# Minibinder changes against a VRR-NUC domain protein

The target is a VRR-NUC domain-containing protein from Micromonosporaceae.

Target sequence: MTPRQRNSGMTEAMLQSSILELARHHRLLAFHVYDSRRSAGIGFPDLCIAGPGGVIFAELKNDVLQPTPEQMTWLGTLEAGGAEVYLWRPTQWLDDTIATALARIAKPRAEVSGDAHHG

Starting binder: MSKKKNKKEIIEEIKEELEEELFKDAIKALKNALKAAIKAFKEANEEFLKAFLEGILEGAEDEDEESREEIYEIVYELLEEYGIELEEEEQ

Predicted starting complex, target first:
């Protein structure tokens, strides 16, 4: 446990807890996707956050670590399937990028895609 | 049943109904996202897809009873729809 990196970037666990707490405040369905074993070794995203405005799958990293190729593959595949995916770091927590995304999906969208027109 | 409700009680009931509707929409959105993931990964790597779905089920254990049961229901419905078998007791 190395606290030296904590001030510029929360630990991944602290980031996760903060996001889940904020998601709960918004009444979002938010939970950790467990990697049950290393044999799964897949790199699927850490969080699934669902709301009436959509679903976000988020991989969490501190400000230093890079996602693995497997994690990038998962994010890309989910995005291709229509899911909204992010790589979130403490920076995105501190600059409110994450809070903005959660607030957005907490509200229903007017029709999927809005094809009819703006409204 | 016909008891008088004050303004706070009416507002709280409206809030609860809205929250339930939004929760149902969230569950529907989750089902659609998982369906998309199944389609994308079943052809590419079914073992990874199974581990992902097991991770979702395990994550649902951290939720309240209603959320857990709804997540279980949609995951098992999708497993049956797409012919995916997770580890069974016979294993």
């Amino acid at each position: 446990m190395t606290p030296r990196q904590r001030n510029s970037g929360m630990t991944e666990a602290m980031l996760q807890s903060s996001i889940l707490e904020l998601a709960r405040h918004h009444r979002l369905l938010a939970f950790h996707v467990y990697d049950s074993r290393r044999s799964a070794g897949i790199g699927f995203p850490d969080l699934c956050i669902a709301g009436p405005g959509g679903v976000i799958f988020a991989e969490l990293k501190n400000d230093v670590l890079q996602p693995t190729p497997e994690q990038m593959t998962w994010l890309g595949t989910l995005e291709a399937g229509g899911a909204e995916v992010y790589l979130w770091r403490p920076t995105q927590w501190l600059d409110d990028t994450i809070a903005t995304a959660l607030a957005r999906i907490a509200k229903p969208r007017a029709e999927v895609s809005g094809d009819a027109h703006h409204g | 049943m016909s008891k008088k409700k004050n303004k706070k009680e009416i507002i709280e009931e409206i809030k609860e109904e809205l929250e339930e509707e939004l929760f149902k929409d969230a569950i529907k959105a989750l089902k659609n996202a998982l369906k998309a993931a199944i389609k994308a990964f079943k052809e590419a790597n079914e073992e990874f897809l199974k581990a992902f779905l097991e991770g979702i089920l395990e994550g649902a254990e951290d939720e309240d009873e209603e959320s857990r049961e709804e997540i279980y229901e949609i995951v098992y419905e999708l497993l049956e729809e797409y012919g995916i078998e997770l580890e069974e007791e016979e294993q």

Every structure and binding effect described here is a computational prediction, not a measurement.

## Helices 1 and 2 at the target surface

The first candidate carries D25S, A26P, E47D and F52Y, and computationally it binds far less well than the starting design, our initial baseline. It has no reliable docked position. In the baseline, binder D25 and A26 in helix 1 rest against target P52 and G51. In helix 2, E47 has no steady partner, while F52 sits among target V33, F44, F57 and W74. Proline could disrupt helix 1, and tyrosine could push a hydroxyl into a greasy pocket, but the effects can't be separated.

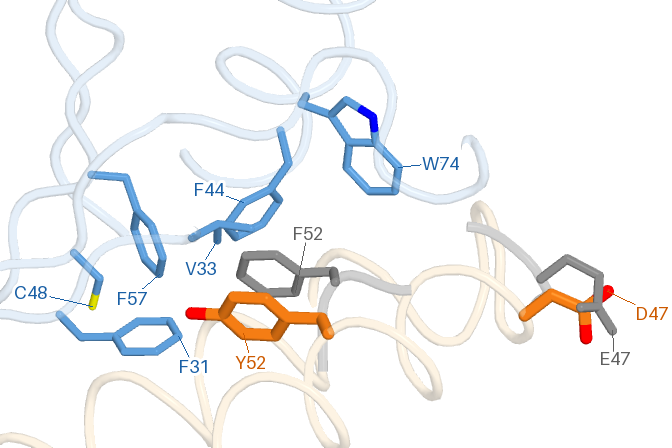
F52Y and E47D near target F44, F57 and W74, with old side chains in gray, new ones in orange and target residues in blue. Only one of the repeated predictions is pictured each time, with dashes for its possible hydrogen bonds; the text goes by what most predictions agree on, which may be fewer bonds.

The next candidate is A40K alone, and the predicted outcome for target engagement is an improvement. The binder's alanine in helix 1 only grazes target T77, whereas lysine lies against G81. Glycine leaves the target's helix backbone exposed, and the long lysine stem can plausibly cover it while keeping its charge in water. A40K enters the baseline.

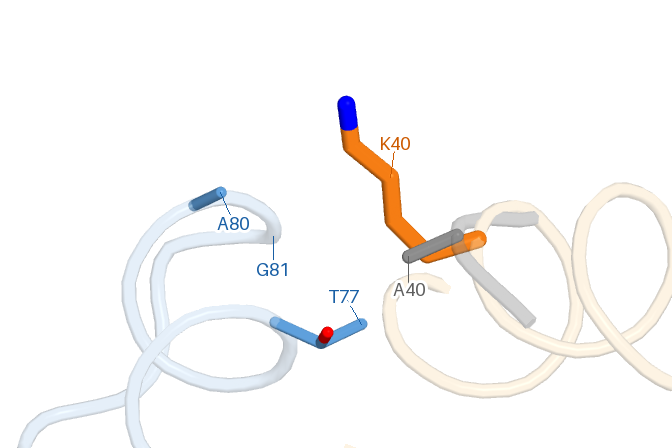
A40K beside target T77, A80 and G81.

Carrying I27W, I56W and E63D, the binder is expected to attach much less firmly. No dependable complex emerges. In the baseline, binder I27 brushes target L29, I56 leans on F31 and V33, and loop residue E63 touches F31 while forming a salt bridge with R24. The tryptophans may be too bulky for this strand surface, and the shorter aspartate may not reach the arginine.

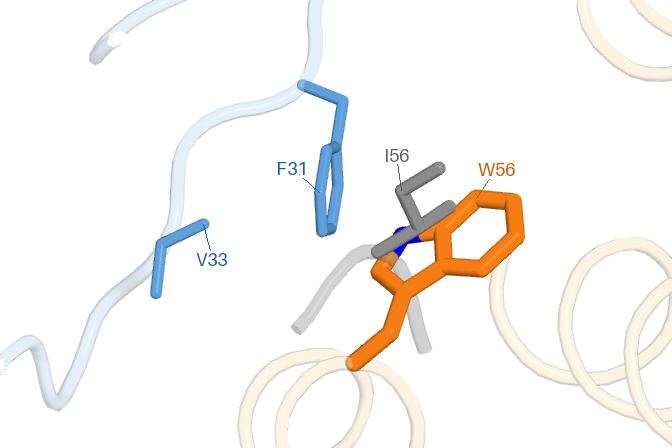
I56W beside target F31 and V33.

With I27L, F41H and G55N, modelled binding compares very unfavorably with the baseline. Binder L27 meets target L29 more fully than isoleucine does, and N55 contacts V33 and F44 in place of glycine's backbone hydrogen bond to Y34. H41 keeps only T77 from the phenylalanine's target partners W74, T77 and L78.

The binder also shifts, making new contacts with target L29 and T77 but losing others with R37, I42 and V33. Thinner hydrophobic coverage of the W74 helix is one possible cause.

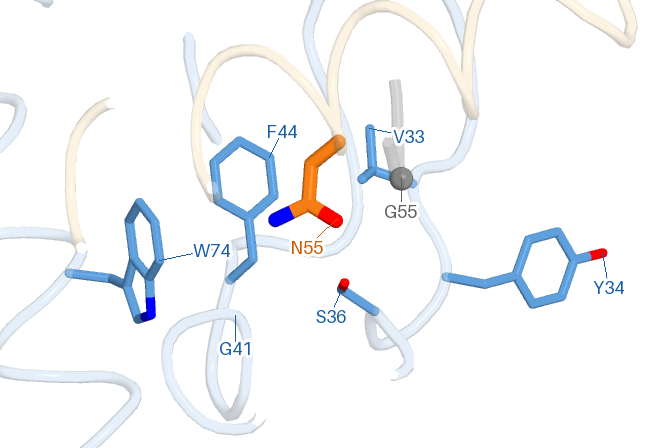
G55N among target V33, Y34, S36 and F44.

The predicted result of L34E, A36F, F48W and E58D is a large loss. The model cannot place this candidate with confidence. In the baseline, binder L34 skims target F57, A36 sits against G81, F48 contacts I42, F44 and W74, and E58 lies along Y34. A charge near a hydrophobic patch could hurt, as could larger rings in occupied spaces.

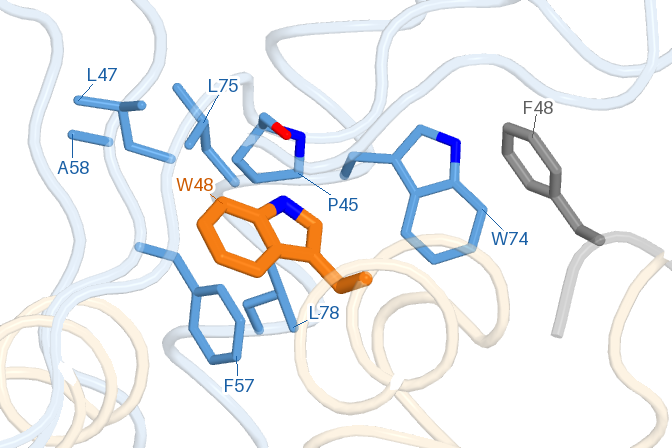
F48W laid onto the earlier design's pose, near target F57, W74 and L78.

## Helix 3 and the target's F31 strand

With I71W alone, the binder should hold on far less firmly, according to the prediction. Binder I71 in helix 3 rests against target L29 and F31, and with tryptophan there is no trustworthy pose. This time one change is responsible. The likely reading is that the large, rigid ring either crowds the target strand or disturbs the binder's own helix packing.

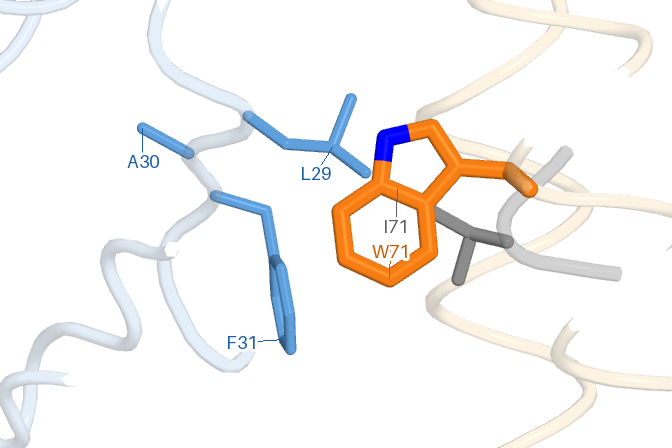
I71W beside target L29, A30 and F31.

## Helix 2 and the target's S36 loop

Computationally, the candidate with A33Q, G55Q, E63Q and E90Y binds better than the baseline. Binder Q33 extends alanine's contact with target V55 to F57 and A83. Q55 gives up glycine's backbone bond to Y34, but lies against target V33, S36 and F44 and hydrogen-bonds to S36. Binder Q63 keeps target F31 and loses the R24 salt bridge, while Y90 in the tail brushes R37, where glutamate has no steady contact.

The pose shifts too. Binder L30 gains target V55, F41 trades W74 for G81, F48 leaves I42, and E47 switches its salt bridge from R37 to R38. Glutamine plausibly suits these sites because its stem covers nonpolar surface while its tip can hydrogen-bond. No change earns individual credit, and all four are carried forward.

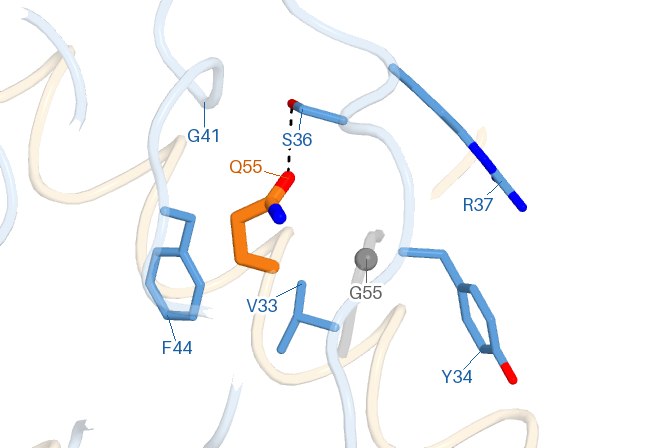
G55Q among target V33, S36 and F44.

For A36K, A37I and A51E, the computed effect on engagement is essentially nil. Binder K36 grazes target G81 just as alanine does, and I37 makes light new contact with L78 and G81. E51 keeps alanine's partners, target A40 and W74. Elsewhere, binder Q63 gains a hydrogen bond to the target's A30 backbone, while E47 loses its R38 salt bridge and Q55 loses some contact with S36. Gains and losses may cancel, and the baseline stays.

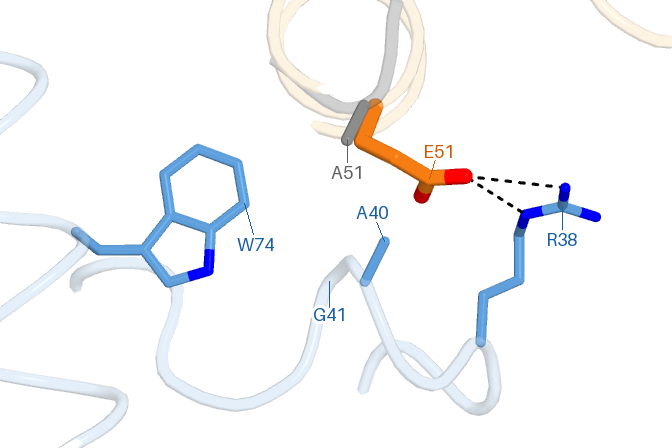
A51E near target R38, A40 and W74.

Carrying K50H, A51I and E89Y, the binder is predicted to attach less firmly. Binder K50 and E89 lightly touch target R38 and R37, respectively, and neither replacement has a steady partner. I51 keeps target W74 but loses A40. Binder E54 also loses its salt bridge to target R38, and Q55 comes away from S36, hydrogen bond included. A loosened grip on this loop could explain the result.

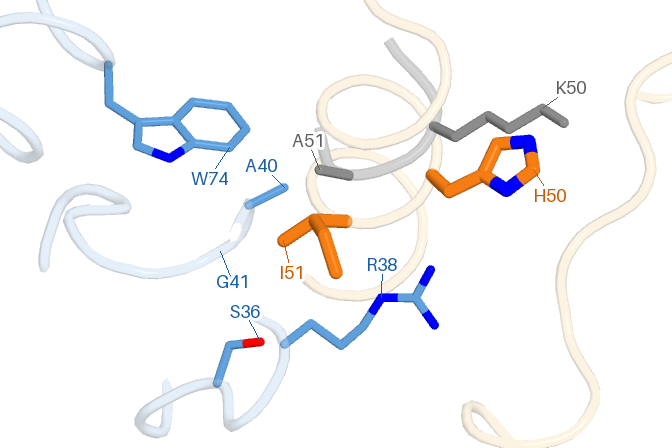
A51I and K50H near target R38, A40 and W74.

## The target's W74 helix and P52 patch

The candidate with D25L, A37I and F52M compares favorably with the baseline in computed binding. Binder L25 rests on target P52 as aspartate does, and a nonpolar side chain is a natural match for a proline ring. I37 covers target G81, where alanine has no steady contact. M52 keeps W74 and L78 but drops phenylalanine's contacts with F44 and F57, and binder I56 also leaves target F57.

Flexible methionine may simply fit better, though the gain belongs to the set. A37I also appears in an earlier neutral candidate, so it is no guarantee of improvement. All three changes join the baseline.

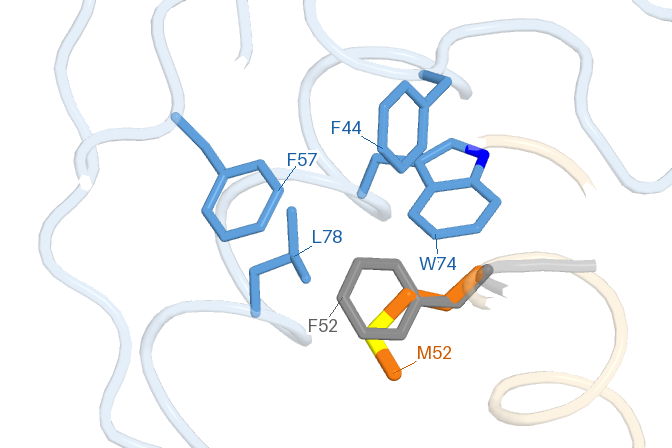
F52M among target F44, F57, W74 and L78.

With L22F, I37V and F41R, the modelled outcome is a loss. Binder F22 keeps leucine's partners, target P52 and P108. V37 touches L78 instead of G81, and R41 holds T77 but lets go of A80 and G81. Binder Q33 gains hydrogen bonds to the target's G81 and A83 backbone, but L30, F48 and A51 lose contact with V55, L78 and W74, respectively. Binder K50 also approaches the like-charged target R38. Reduced nonpolar coverage and that repulsion may outweigh the new bonds.

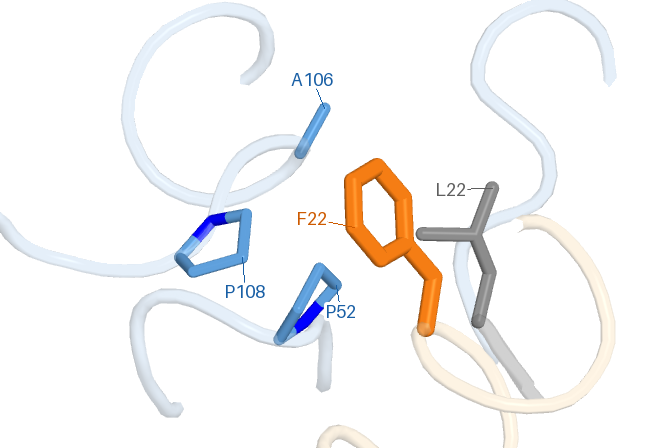
L22F beside target P52, A106 and P108.

Given L25F, Q63V, S67R and I71D, the binder is expected to attach far more weakly. It finds no convincing placement. In the baseline, binder L25 covers target P52, and Q63 touches F31 and hydrogen-bonds to the A30 backbone. S67 and I71 in helix 3 skim target L29 and F31. Valine cannot make that side-chain hydrogen bond, and the new charges would face hydrophobic residues. I71D could also destabilize the binder itself.

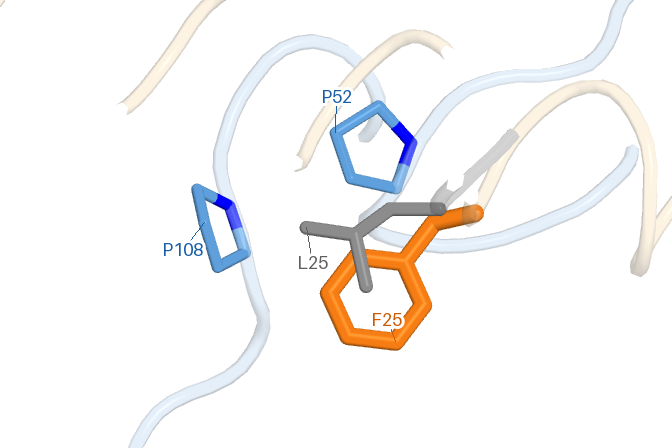
L25F near target P52 and P108.

L22Y alone gives computed binding comparable to the baseline. The binder's tyrosine lies against target P52 and P108 just as leucine does. This patch apparently accepts an aromatic ring without rewarding it, which hints that L22F is not the main problem in the F41R candidate. The baseline keeps leucine.

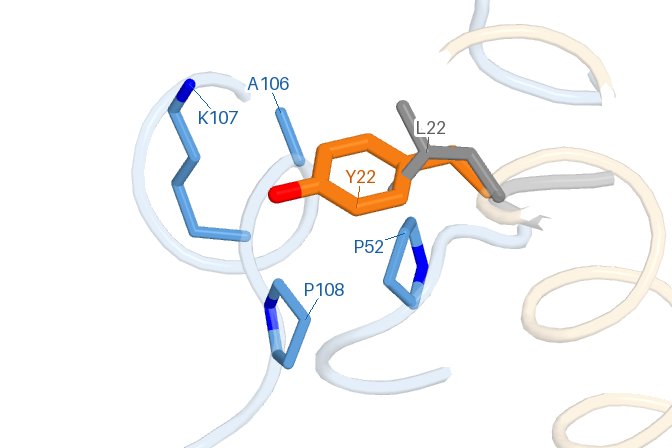
L22Y beside target P52 and P108.

## Along the contact face of helix 2

The predicted outcome of A51S is no real change. Binder S51 keeps alanine's contact with target W74 and loses the one with target A40, so the latter seems dispensable. Together with the neutral candidate containing A51E, this suggests a site that tolerates polarity. Alanine stays.

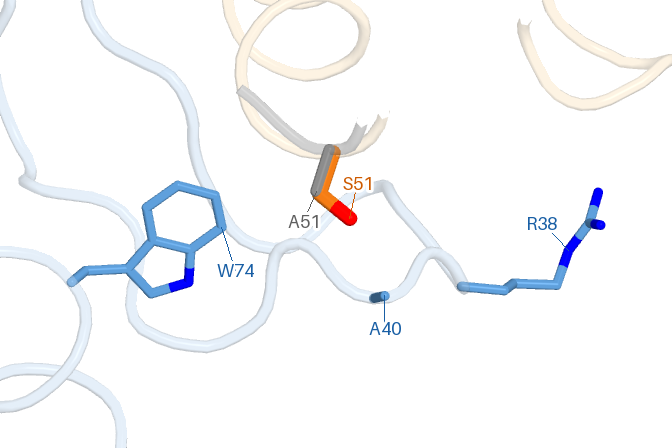
A51S near target R38, A40 and W74.

Carrying I56V, the binder should attach about as firmly as the baseline in the model. Both side chains rest on target F31, so isoleucine's extra carbon apparently adds little. I56 is retained.

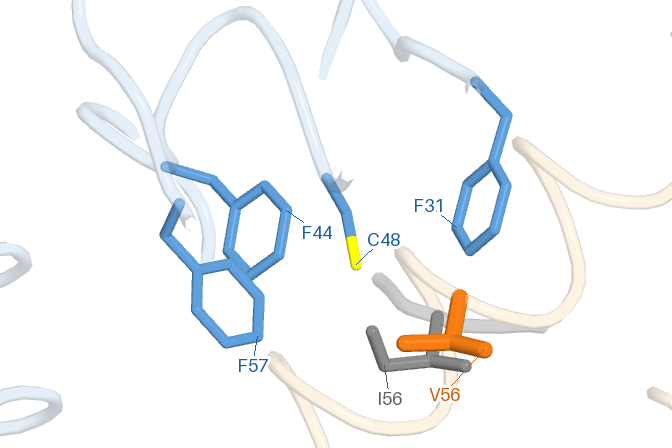
I56V near target F31, F44 and F57.

Computationally, the candidate with L30V, F48D and E87W binds less well. Binder V30 only grazes target L29, A50 and V55, where leucine sits squarely on V55. D48 keeps W74 but loses phenylalanine's contacts with T77 and L78, and W87 lies against target R38 as glutamate does.

Binder I56 gains target C48 and E89 gains a salt bridge to R38, while Q55 loses its S36 hydrogen bond. Replacing a ring with a short charged group on the hydrophobic helix face is a plausible culprit, though it isn't isolated.

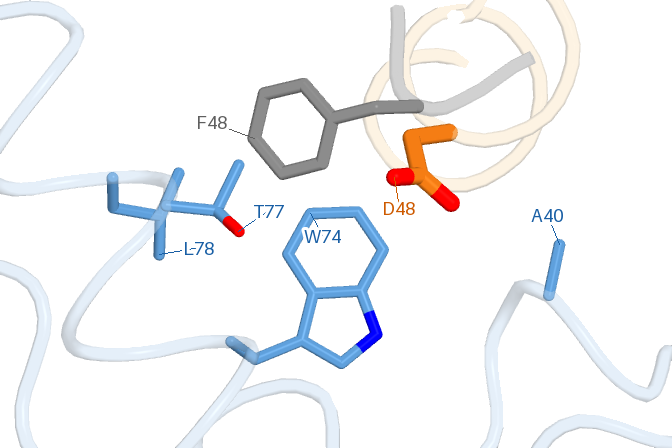
F48D beside target W74, T77 and L78.

## Target G81 and the arginines of the S36 loop

For K40V alone, the predicted effect on engagement is a loss. Binder V40 still contacts target G81, so the local contacts don't explain it. Farther away, binder Q55 gains target I42 but loses its S36 hydrogen bond, and A51 leaves target A40. Since lysine beats both alanine and valine, its length or charge probably matters, perhaps for how the whole binder sits.

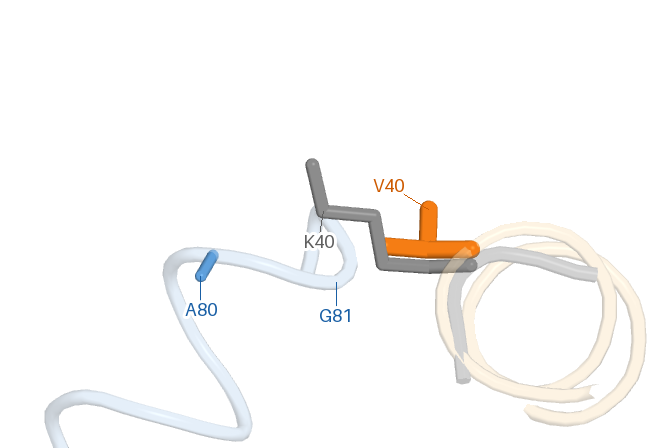
K40V beside target A80 and G81.

With Q33H, E54K, Q55E and D62G, the binder is predicted to attach much less firmly. Binder H33 keeps glutamine's partners, target V55 and A83. K54 forfeits the salt bridge to target R38 and merely brushes A40. E55 keeps target G41 and F44 and hydrogen-bonds to the G41 backbone, but loses V33 and S36. G62 adds a backbone hydrogen bond to target Y34, where aspartate has no steady contact, and binder L30 leaves target V55. Reversing a charge near the arginines and losing the S36 bond are both reasonable suspects.

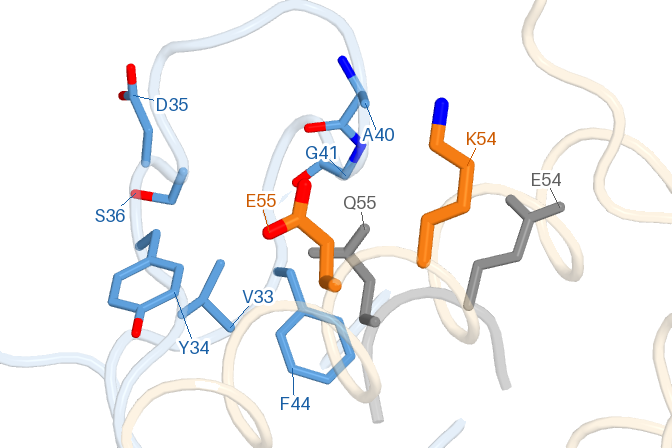
Q55E and E54K near target V33, S36, G41 and F44.

## What this target wants

The best design carries D25L, A33Q, A37I, A40K, F52M, G55Q, E63Q and E90Y. It is predicted to bind far better than the start, with a confidently modelled interface.

Final binder: MSKKKNKKEIIEEIKEELEEELFKLAIKALKNQLKAIIKKFKEANEEFLKAMLEQILEGAEDQDEESREEIYEIVYELLEEYGIELEEEYQ

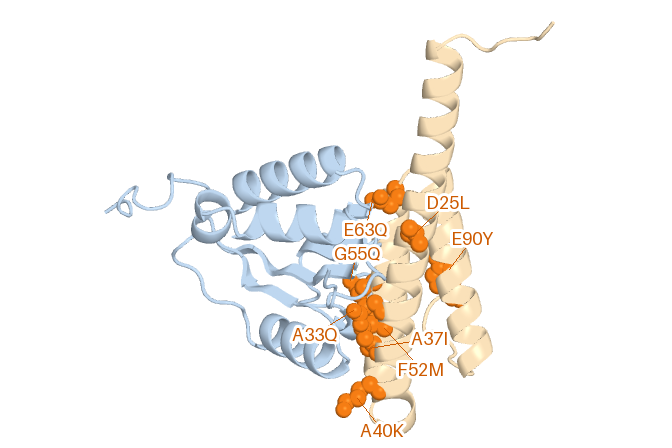
The final complex, with the target in pale blue, the binder in pale orange and side chains that differ from the start as orange spheres.

The predictions favor nonpolar coverage of the target's W74 to G81 helix by binder I37, F41, F48 and M52, with lysine at position 40, the only isolated gain. Binder L22 and L25 cover the target's proline patch, A26 and A29 fit against G51 and G54, and L30 and Q33 meet V55. Isoleucine or valine at binder position 56 suits target F31.

Polar partners are favored around the target's loops. Binder Q55 hydrogen-bonds to target S36, a bond that several weaker-predicted candidates lose, and Q63 bonds to the A30 backbone. Binder E54 pairs with target R38, while E58, E61 and E89 pair with R37 and E19 with R27.

Positions 22 and 51 allow some variation, but the predictions argue against tryptophan at 71 and valine at 40. On the less direct evidence of combined changes, they also disfavor proline within helix 1, tryptophan at 27 or 56, polar or charged replacements for F41 and F48, and positive charge facing the target's arginines.